A tryptophan side chain sits in the middle of a helical patch on the target, a tetratricopeptide repeat protein from Rothia, and a 91-residue minibinder is modelled lying across it. All structures and changes in binding described here are computed predictions rather than experimental observations.

Target sequence: MTEPHKPLEQMTAQEWLALGRSYYNEGKFDEAIKTWSEIHHGDDPETYAWVQLNLGAAYAKSGELEQAFEAWSNISYDDDPETYAQAQFNLGNTYNGLGKSEQAIEAWSKVRHDDDPETYA

Starting binder: SEEELREVYEVLLKLFDKANEESYEKVKEILYYINRAKFAAEEGDYEKAIKILEEGEEYIEKVIEEEPEIRDLLEELLPAVKKFREAVKSN

Structure prediction before any mutation:
């Protein structure tokens, strides 16, 4: 994995994100998953949270719901509150679509800070 | 209380199930109102929670006029939200 400040031939985490997004938009989900899997939690928690959110979406588009659940569940509030809220919303929608009302409500009840995170200061 | 909030979520389940592409984002916005109020109340800011719920009720009334396909469920939702707001007021 390249660091964000490398001068030339190495991609930053943001460039890896953008490349994976391009694959995803082209419907190349396996390529998107491979690209995004290069990003590690310990270096940049916000980037990790975005990766897990997008991996979850890619897995869901591929019909791999168990992996989608795992990816979205890997996101913690401390990684990024906004991305966490979006992941909980996605989990709730998926549970509701499966008829799992209790799990849907539980996930939706955790959607916080997604509209106005600065208000909580 | 917990029972009043649970009733709100139960109607939201039905709304998300019935919503079309256009109305889906409006139902999502209603969920945001409910959750913002819930978190404010949990933090002890009942005045803020009540204000958010009043704004949410006004938004629900607006959506009732805009979205005929989910109107019956929204008319079920609005009294449930009012009951939740009254429960918050009791603190």
């Amino acid at each position: 994995m390249t660091e964000p400040h490398k001068p030339l031939e190495q991609m930053t985490a943001q460039e890896w994100l953008a490349l994976g997004r391009s694959y995803y938009n082209e419907g190349k989900f396996d390529e998107a998953i491979k690209t995004w899997s290069e990003i590690h939690h310990g270096d940049d928690p916000e980037t990790y949270a975005w990766v897990q959110l997008n991996l979850g979406a890619a897995y869901a588009k591929s019909g791999e719901l168990e992996q989608a659940f795992e990816a979205w569940s890997n996101i913690s509030y401390d990684d990024d509150p906004e991305t966490y809220a979006q992941a909980q919303f996605n989990l709730g929608n998926t549970y509701n679509g499966l008829g799992k009302s209790e799990q849907a409500i539980e996930a939706w009840s955790k959607v916080r800070h997604d509209d106005d995170p600065e208000t909580y200061a | 209380s917990e029972e009043e909030l649970r009733e709100v979520y139960e109607v939201l389940l039905k709304l998300f199930d019935k919503a079309n592409e256009e109305s889906y984002e409006k139902v999502k916005e209603i969920l945001y109102y409910i959750n913002r109020a819930k978190f404010a109340a949990e933090e002890g800011d009942y005045e803020k929670a009540i204000k958010i719920l009043e704004e949410g009720e006004e938004y629900i009334e607006k959506v009732i006029e805009e979205e005929p396909e989910i109107r019956d469920l929204l008319e079920e939702l609005l009294p449930a939200v009012k009951k939740f707001r009254e429960a918050v007021k009791s603190n």

The tryptophan, Trp108, shares the target's helical surface with Phe89, Ile105 and the polar Asn93, Asn96, Ser101, Ser109 and Lys110. A loop carrying Val111, Arg112 and His113 continues the site. The binder faces it with helices 1 and 2. Each candidate is made from, and compared with, the parent sequence, meaning the best design up to that point.

The predicted effect of L13R with N91Q is stronger binding. On binder helix 1, Leu13 rests against target Ser101, Ile105 and Trp108. Arginine gives up Ile105, keeps the others and adds a hydrogen bond to target Asn96, as does binder Asp17. Binder Lys38 loses its packing against target Ser109. Since the binder's terminal residue 91 makes no lasting contact, the gain probably comes from arginine, whose aliphatic stem and polar tip suit a ring bordered by polar groups. Both substitutions are carried forward.

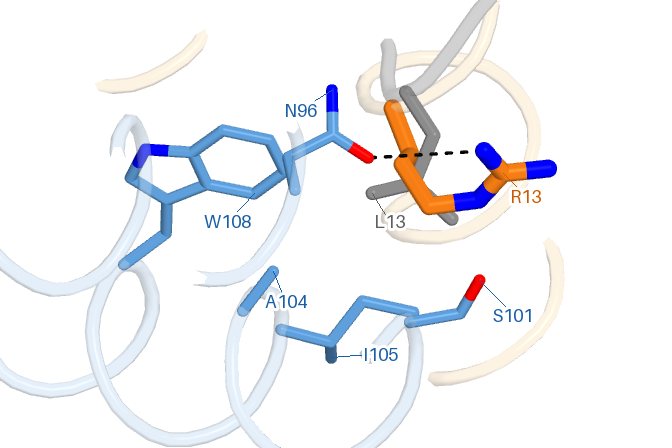
L13R near target Asn96, Ser101, Ile105 and Trp108, with the old side chain in gray, the new one in orange and target residues in blue. In every panel, a dashed line is a polar contact in that particular model; only those that persist from model to model count as bonds in the text.

Consider K28V with R36H: predicted affinity is neither raised nor lowered. Both positions lie on binder helix 2. Valine touches target Phe89 as lysine does, suggesting that position 28 contributes hydrocarbon more than charge. Histidine trades the salt bridge between binder Arg36 and target Asp115 for contact with target His113 and a hydrogen bond to its backbone. The parent sequence stands.

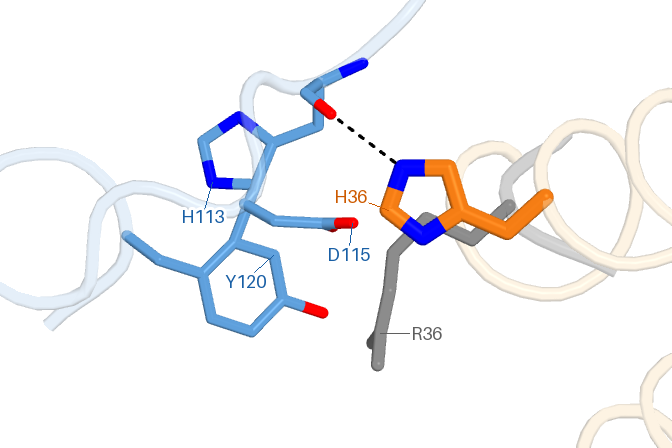
R36H beside target His113, Asp115 and Tyr120.

E25Q with F39Y is expected to be neutral for binding, and is not kept. On binder helix 2, position 25 stays clear of the target, while Phe39 lies against target Lys110 and Arg112. Tyrosine retains Arg112, loses Lys110 and hydrogen-bonds to the backbone of target Ser109, apparently an even exchange.

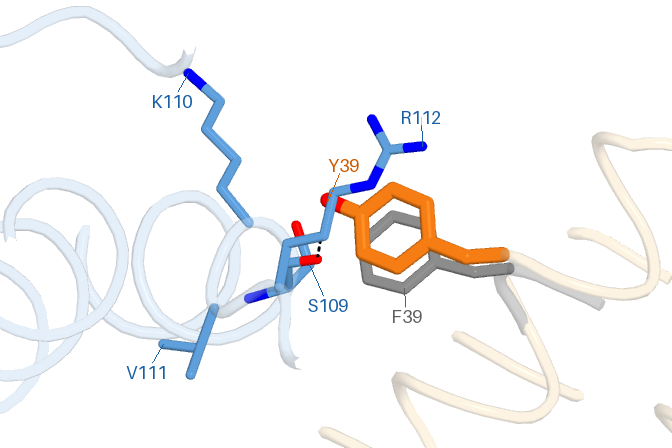
F39Y with target Ser109, Lys110, Val111 and Arg112.

The predicted grip of the Y9L, K38E candidate loosens greatly. In the parent sequence, Tyr9 on helix 1 covers target Ile105 and Ser109, and Lys38 on helix 2 hydrogen-bonds to the backbone of that serine. The candidate cannot be placed reliably on the target, so its contacts are unknown. Leucine offers less surface than a ring, and glutamate cannot donate a hydrogen bond to a backbone carbonyl, so either could be responsible. Both are dropped.

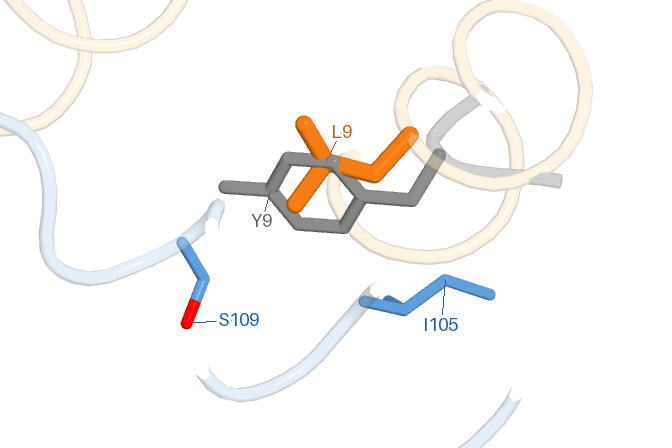
Y9L with target Ile105 and Ser109.

For R13E with R36Q, the affinity prediction points down. Binder Glu13 leaves target Asn96, Ser101 and Trp108 for Asn93, and Gln36 forfeits the salt bridge to target Asp115. The binder shifts, bringing its Arg6 and Tyr9 onto target Trp108, while its Phe16 loses that ring and its Asp17 loses target Asn96. Glutamate's inability to donate a hydrogen bond may contribute, but the candidate, which is discarded, does not separate the two changes.

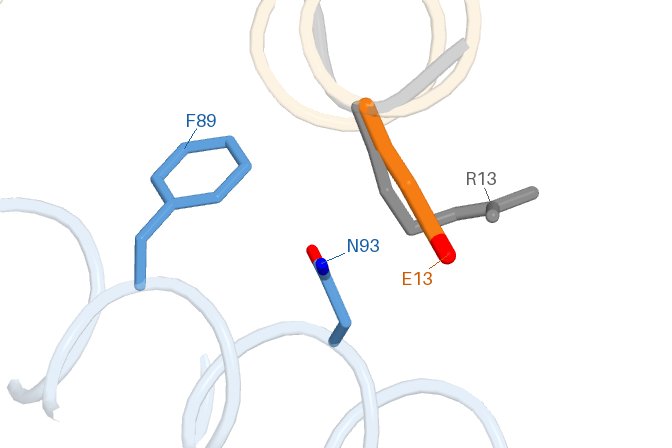
R13E near target Phe89 and Asn93, with the old binder laid onto the new pose.

In silico, the affinity of the Y9F, R13P candidate is on par with that of the parent sequence, which stays in place. Binder Phe9 keeps target Ile105 and Ser109, so the tyrosine hydroxyl seems dispensable. Binder Pro13 meets target Ser101, Ile105 and Trp108, with a backbone hydrogen bond to Asn96. Proline usually strains a helix, but these contacts, along with new ones from binder Leu12 to target Trp108 and binder Lys38 to target Ser109, may compensate.

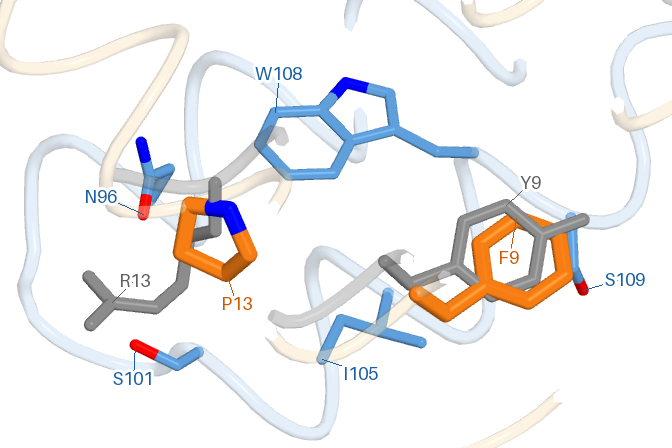
R13P and Y9F among target Asn96, Ser101, Ile105, Trp108 and Ser109.

The expected effect of F39K with K48A is much weaker binding. Replacing binder Phe39 removes a ring from target Lys110 and Arg112 and sets a positive charge close to that arginine, and the binder moves. Lys48, on binder helix 3, only grazes target Asp115, and alanine makes no lasting contact. Repulsion and lost packing at position 39 are the more plausible cause. Neither substitution is kept.

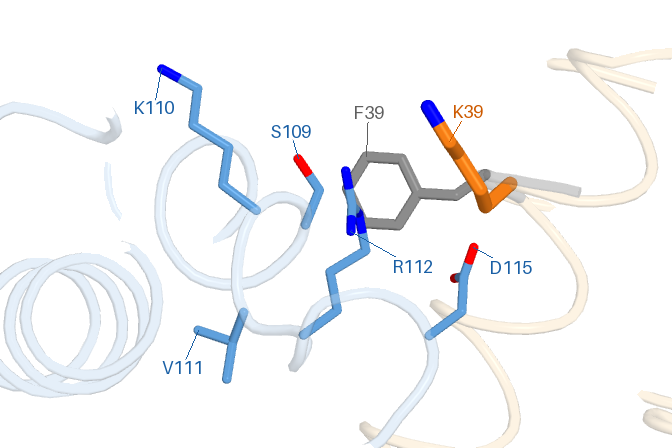
F39K with target Ser109, Lys110, Val111, Arg112 and Asp115.

Consider E58K with S90K: computed affinity is about that of the parent sequence, which is retained. These positions, on binder helices 3 and 4, have no persistent contact with the target before or after, which presumably explains why the added positive charge matters little.

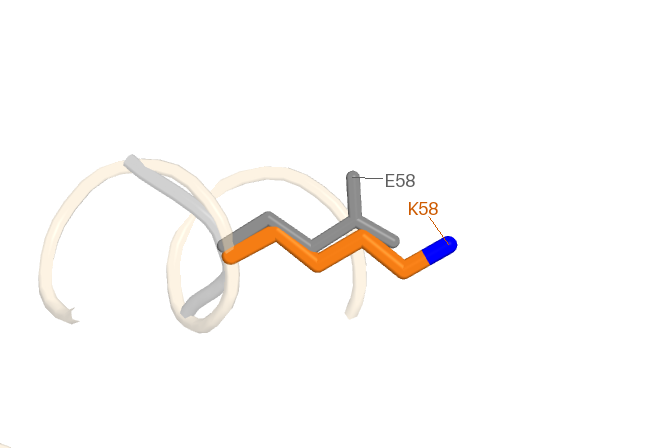
E58K, with no target residue close enough to be drawn.

L12W with D17S is predicted to be beneficial for binding. On binder helix 1, Leu12 has no stable partner, whereas the larger tryptophan reaches target Trp108. Serine at position 17 preserves the hydrogen bond that aspartate makes to target Asn96. Target Asn93 gains contact with binder Phe16 and loses its hydrogen bond to binder Tyr24. Added aromatic packing is an attractive explanation, although removing the aspartate's charge may also help. This candidate becomes the parent sequence.

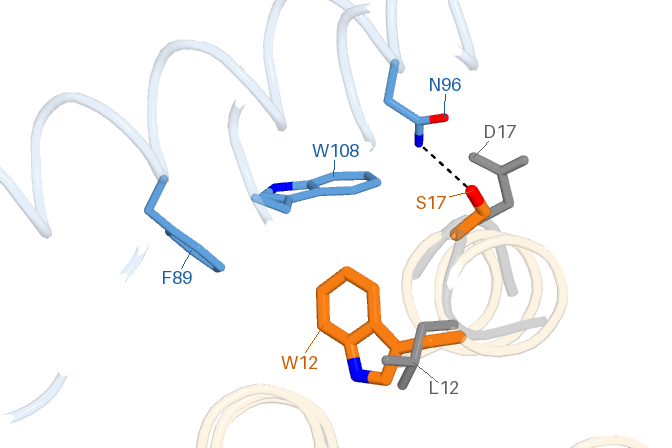
D17S and L12W with target Phe89, Asn96 and Trp108.

The modelled grip of the E29R, E55K candidate neither tightens nor loosens. On binder helix 2, Arg29 reaches target Pro117, where glutamate has no partner, and binder Tyr33 joins it. Position 55 on binder helix 3 remains out of contact. Extra contact at this rim seems to add little, and the pair is not adopted.

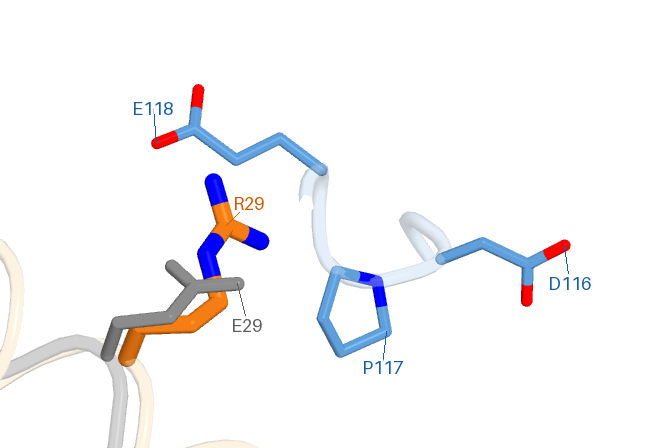
E29R beside target Asp116, Pro117 and Glu118.

For V8A with K83R, the affinity prediction is flat. Neither position, on binder helices 1 and 4 respectively, engages the target with its old or new side chain. The parent sequence is unchanged.

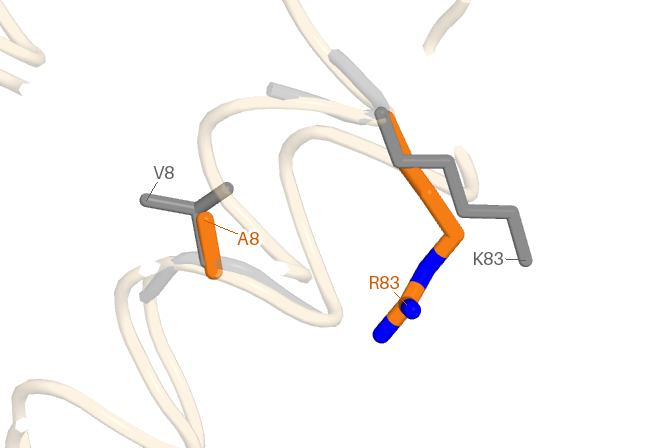
V8A and K83R, with no target residue near enough to appear.

In silico, the Y32L, E43D candidate roughly matches the parent sequence in affinity and does not replace it. On binder helix 2, Tyr32 contacts target Val111 and His113, of which leucine keeps only the histidine. Binder Glu43 forms a salt bridge with target Arg112, which the shorter aspartate scarcely reaches. Neither the ring nor the salt bridge appears essential.

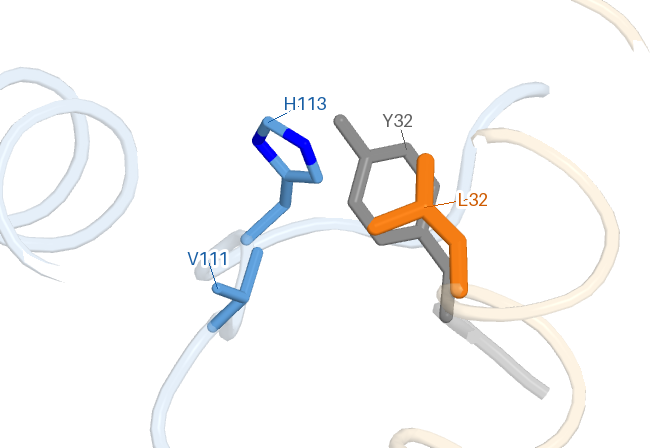
Y32L with target Val111 and His113.

The predicted effect of E10Q with F39V is weaker binding. Binder Glu10, on helix 1, leans on target Ile105, which glutamine only brushes. Binder Val39 keeps target Arg112 but loses Lys110, and the salt bridge from binder Glu43 disappears. New contacts from binder Leu31 and Asn35 to target Val111 do not make up the difference. A small branched side chain probably covers the long lysine and arginine stems less well than a ring, though E10Q may share the cost. Both are set aside.

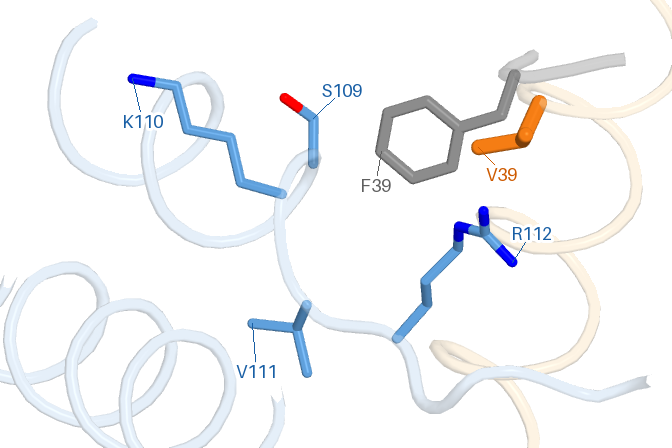
F39V with target Ser109, Lys110, Val111 and Arg112.

Consider R13H with L31F: predicted affinity is sharply lowered. Binder His13 keeps the hydrogen bond to target Asn96 and contact with Trp108, but loses Ser101. Leu31, on binder helix 2, fits against target Phe89 and Trp108, and phenylalanine extends to Val111 as well. Binder Phe39 also gains that valine, but binder Tyr24, Tyr32 and Asn35 lose their packing with target Phe89, Val111 and Ser109, respectively. The bulkier ring may wedge its neighbours away, although its effect is not isolated. The parent sequence stands.

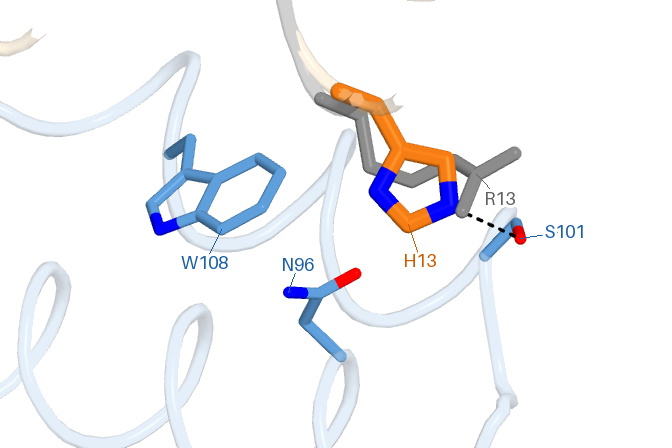
R13H with target Asn96, Ser101 and Trp108.

L31F with N35E is expected to be very detrimental to binding, and is rejected. Asn35, one turn along binder helix 2 from Leu31, hydrogen-bonds to the backbone of target Trp108 and Val111 and touches Ser109. No dependable arrangement of the complex emerges for the candidate. Glutamate is longer, charged and lacks the amide donor, so it plausibly breaks those bonds, adding to any crowding from the phenylalanine.

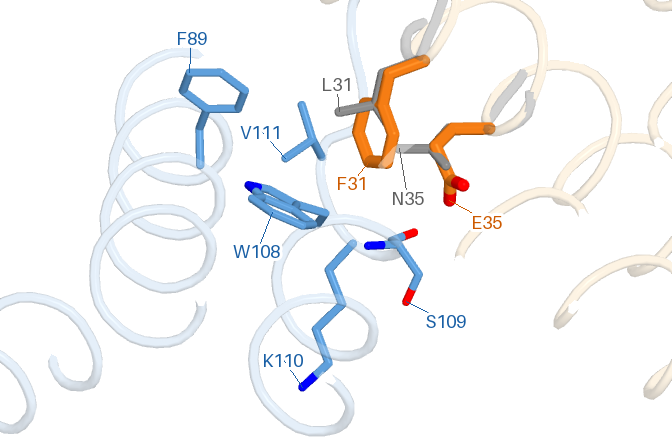
N35E and L31F laid onto the earlier design's pose, with target Phe89, Trp108, Ser109, Lys110 and Val111.

The computed grip of the R13M, L31N candidate loosens severely. Binder Met13 lies against target Ser101, Ile105 and Trp108, like the starting leucine, and lacks arginine's hydrogen bond to Asn96. Binder Asn31 only skims target Phe89, Trp108 and Val111. A polar amide is probably a poor replacement for leucine against these aromatic rings, and the lost hydrogen bond may compound the damage. Neither change is retained.

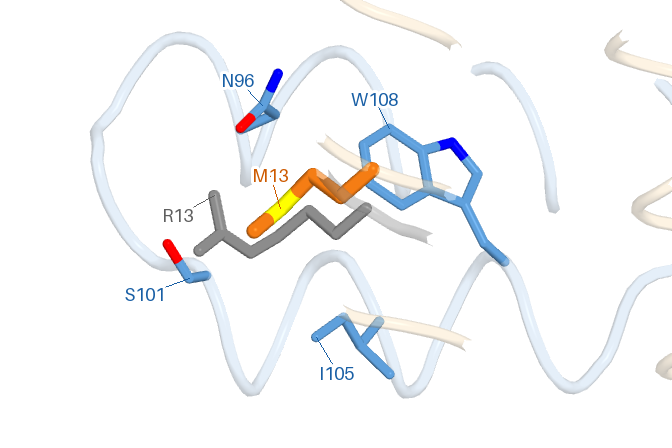
R13M with target Asn96, Ser101, Ile105 and Trp108.

In silico, R6M with Y32F leaves affinity level with that of the parent sequence, which is kept. On binder helix 1, Arg6 has no consistent partner in the parent sequence, and methionine finds target Ile105 without evident benefit. Binder Phe32 holds target Val111 and His113 just as tyrosine does, implying little role for the hydroxyl.

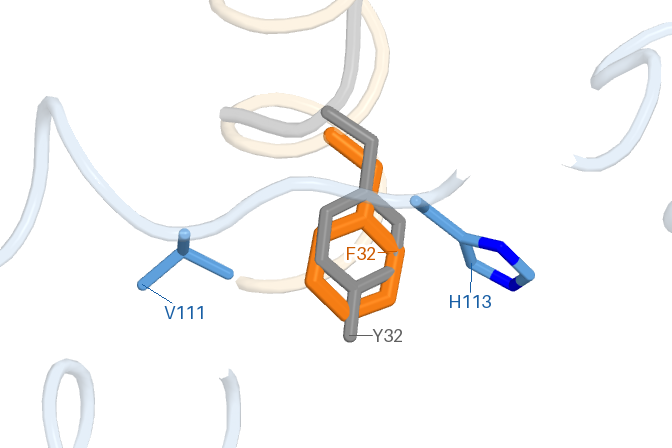
Y32F with target Val111 and His113.

The expected effect of F16R with L31M is far weaker binding. Phe16, on binder helix 1, spans target Phe89, Asn93 and Trp108, sharing the aromatic pair with binder Leu31. The candidate has no trustworthy placement from which to read new contacts. Burying a charge in this hydrophobic centre would be costly, and flexible methionine may fill the space less well than leucine. The pair is dropped.

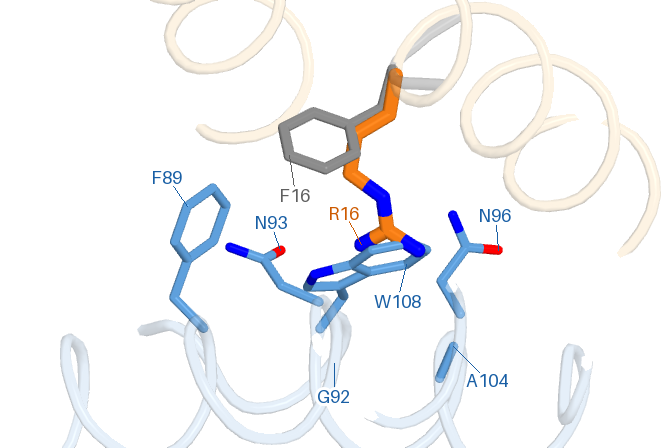
F16R laid onto the earlier design's pose, with target Phe89, Asn93, Asn96 and Trp108.

Consider R13I with L31F: modelled affinity is greatly lowered. Binder Ile13 retains target Trp108 but loses Asn96 and Ser101, while binder Phe31 adds target Val111 to Phe89 and Trp108. Along binder helix 1, Trp12 gains target Phe89, but Tyr9 loses target Ser109, Phe16 loses target Trp108, and Ser17 no longer bonds to target Asn96. Lost polar contacts and extra bulk at position 31 may both unsettle the fit. The candidate is not adopted.

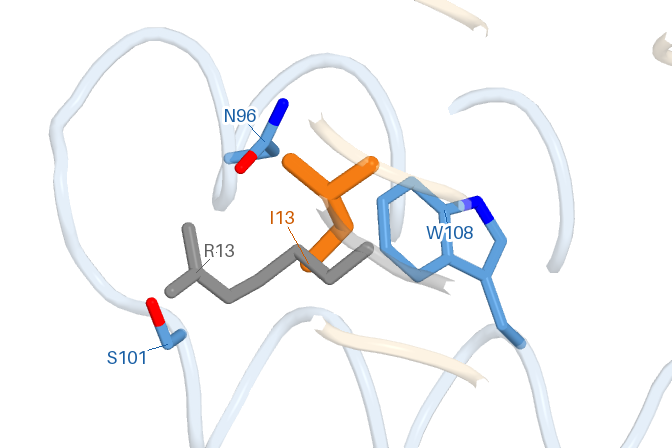
R13I with target Asn96, Ser101 and Trp108.

The best design overall carries L12W, L13R, D17S and N91Q. It is predicted to bind better than the starting binder, and its interface is modelled with confidence.

Its sequence is: SEEELREVYEVWRKLFSKANEESYEKVKEILYYINRAKFAAEEGDYEKAIKILEEGEEYIEKVIEEEPEIRDLLEELLPAVKKFREAVKSQ

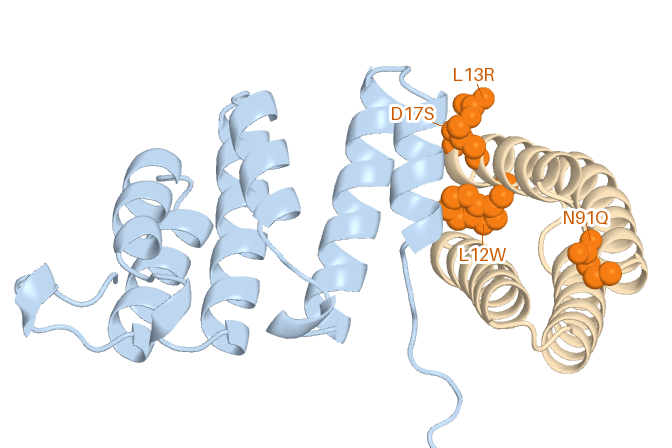
The whole final complex, with the target in pale blue, the binder in pale orange and the side chains that differ from the start as orange spheres.

The predictions favor a binder that covers target Trp108 and Phe89 with closely fitted hydrophobic side chains: tryptophan at position 12, phenylalanine at 16 and leucine at 31. Beside this core they favor hydrogen bonds to target Asn96, supplied by binder Arg13 and Ser17, although proline at 13 is tolerated in one pairing. Binder Asn35 and Lys38 provide hydrogen bonds to the target backbone. At the flanks, phenylalanine or tyrosine suits both binder position 9, over target Ile105 and Ser109, and binder position 39, against target Arg112. Binder positions 6, 28, 29, 32 and 43 accept the alternatives tried, and changes confined to positions away from the interface make little predicted difference.

Because the substitutions come in pairs, what to avoid at any single binder position remains an inference. Every candidate that replaces Leu31 is predicted to bind far more weakly, whether the replacement is larger, more polar or more flexible. The predictions also disfavor candidates with arginine at 16, glutamate at 13, 35 or 38, an aliphatic residue in place of the ring at 9 or 39, or a positive charge at 39 facing target Arg112.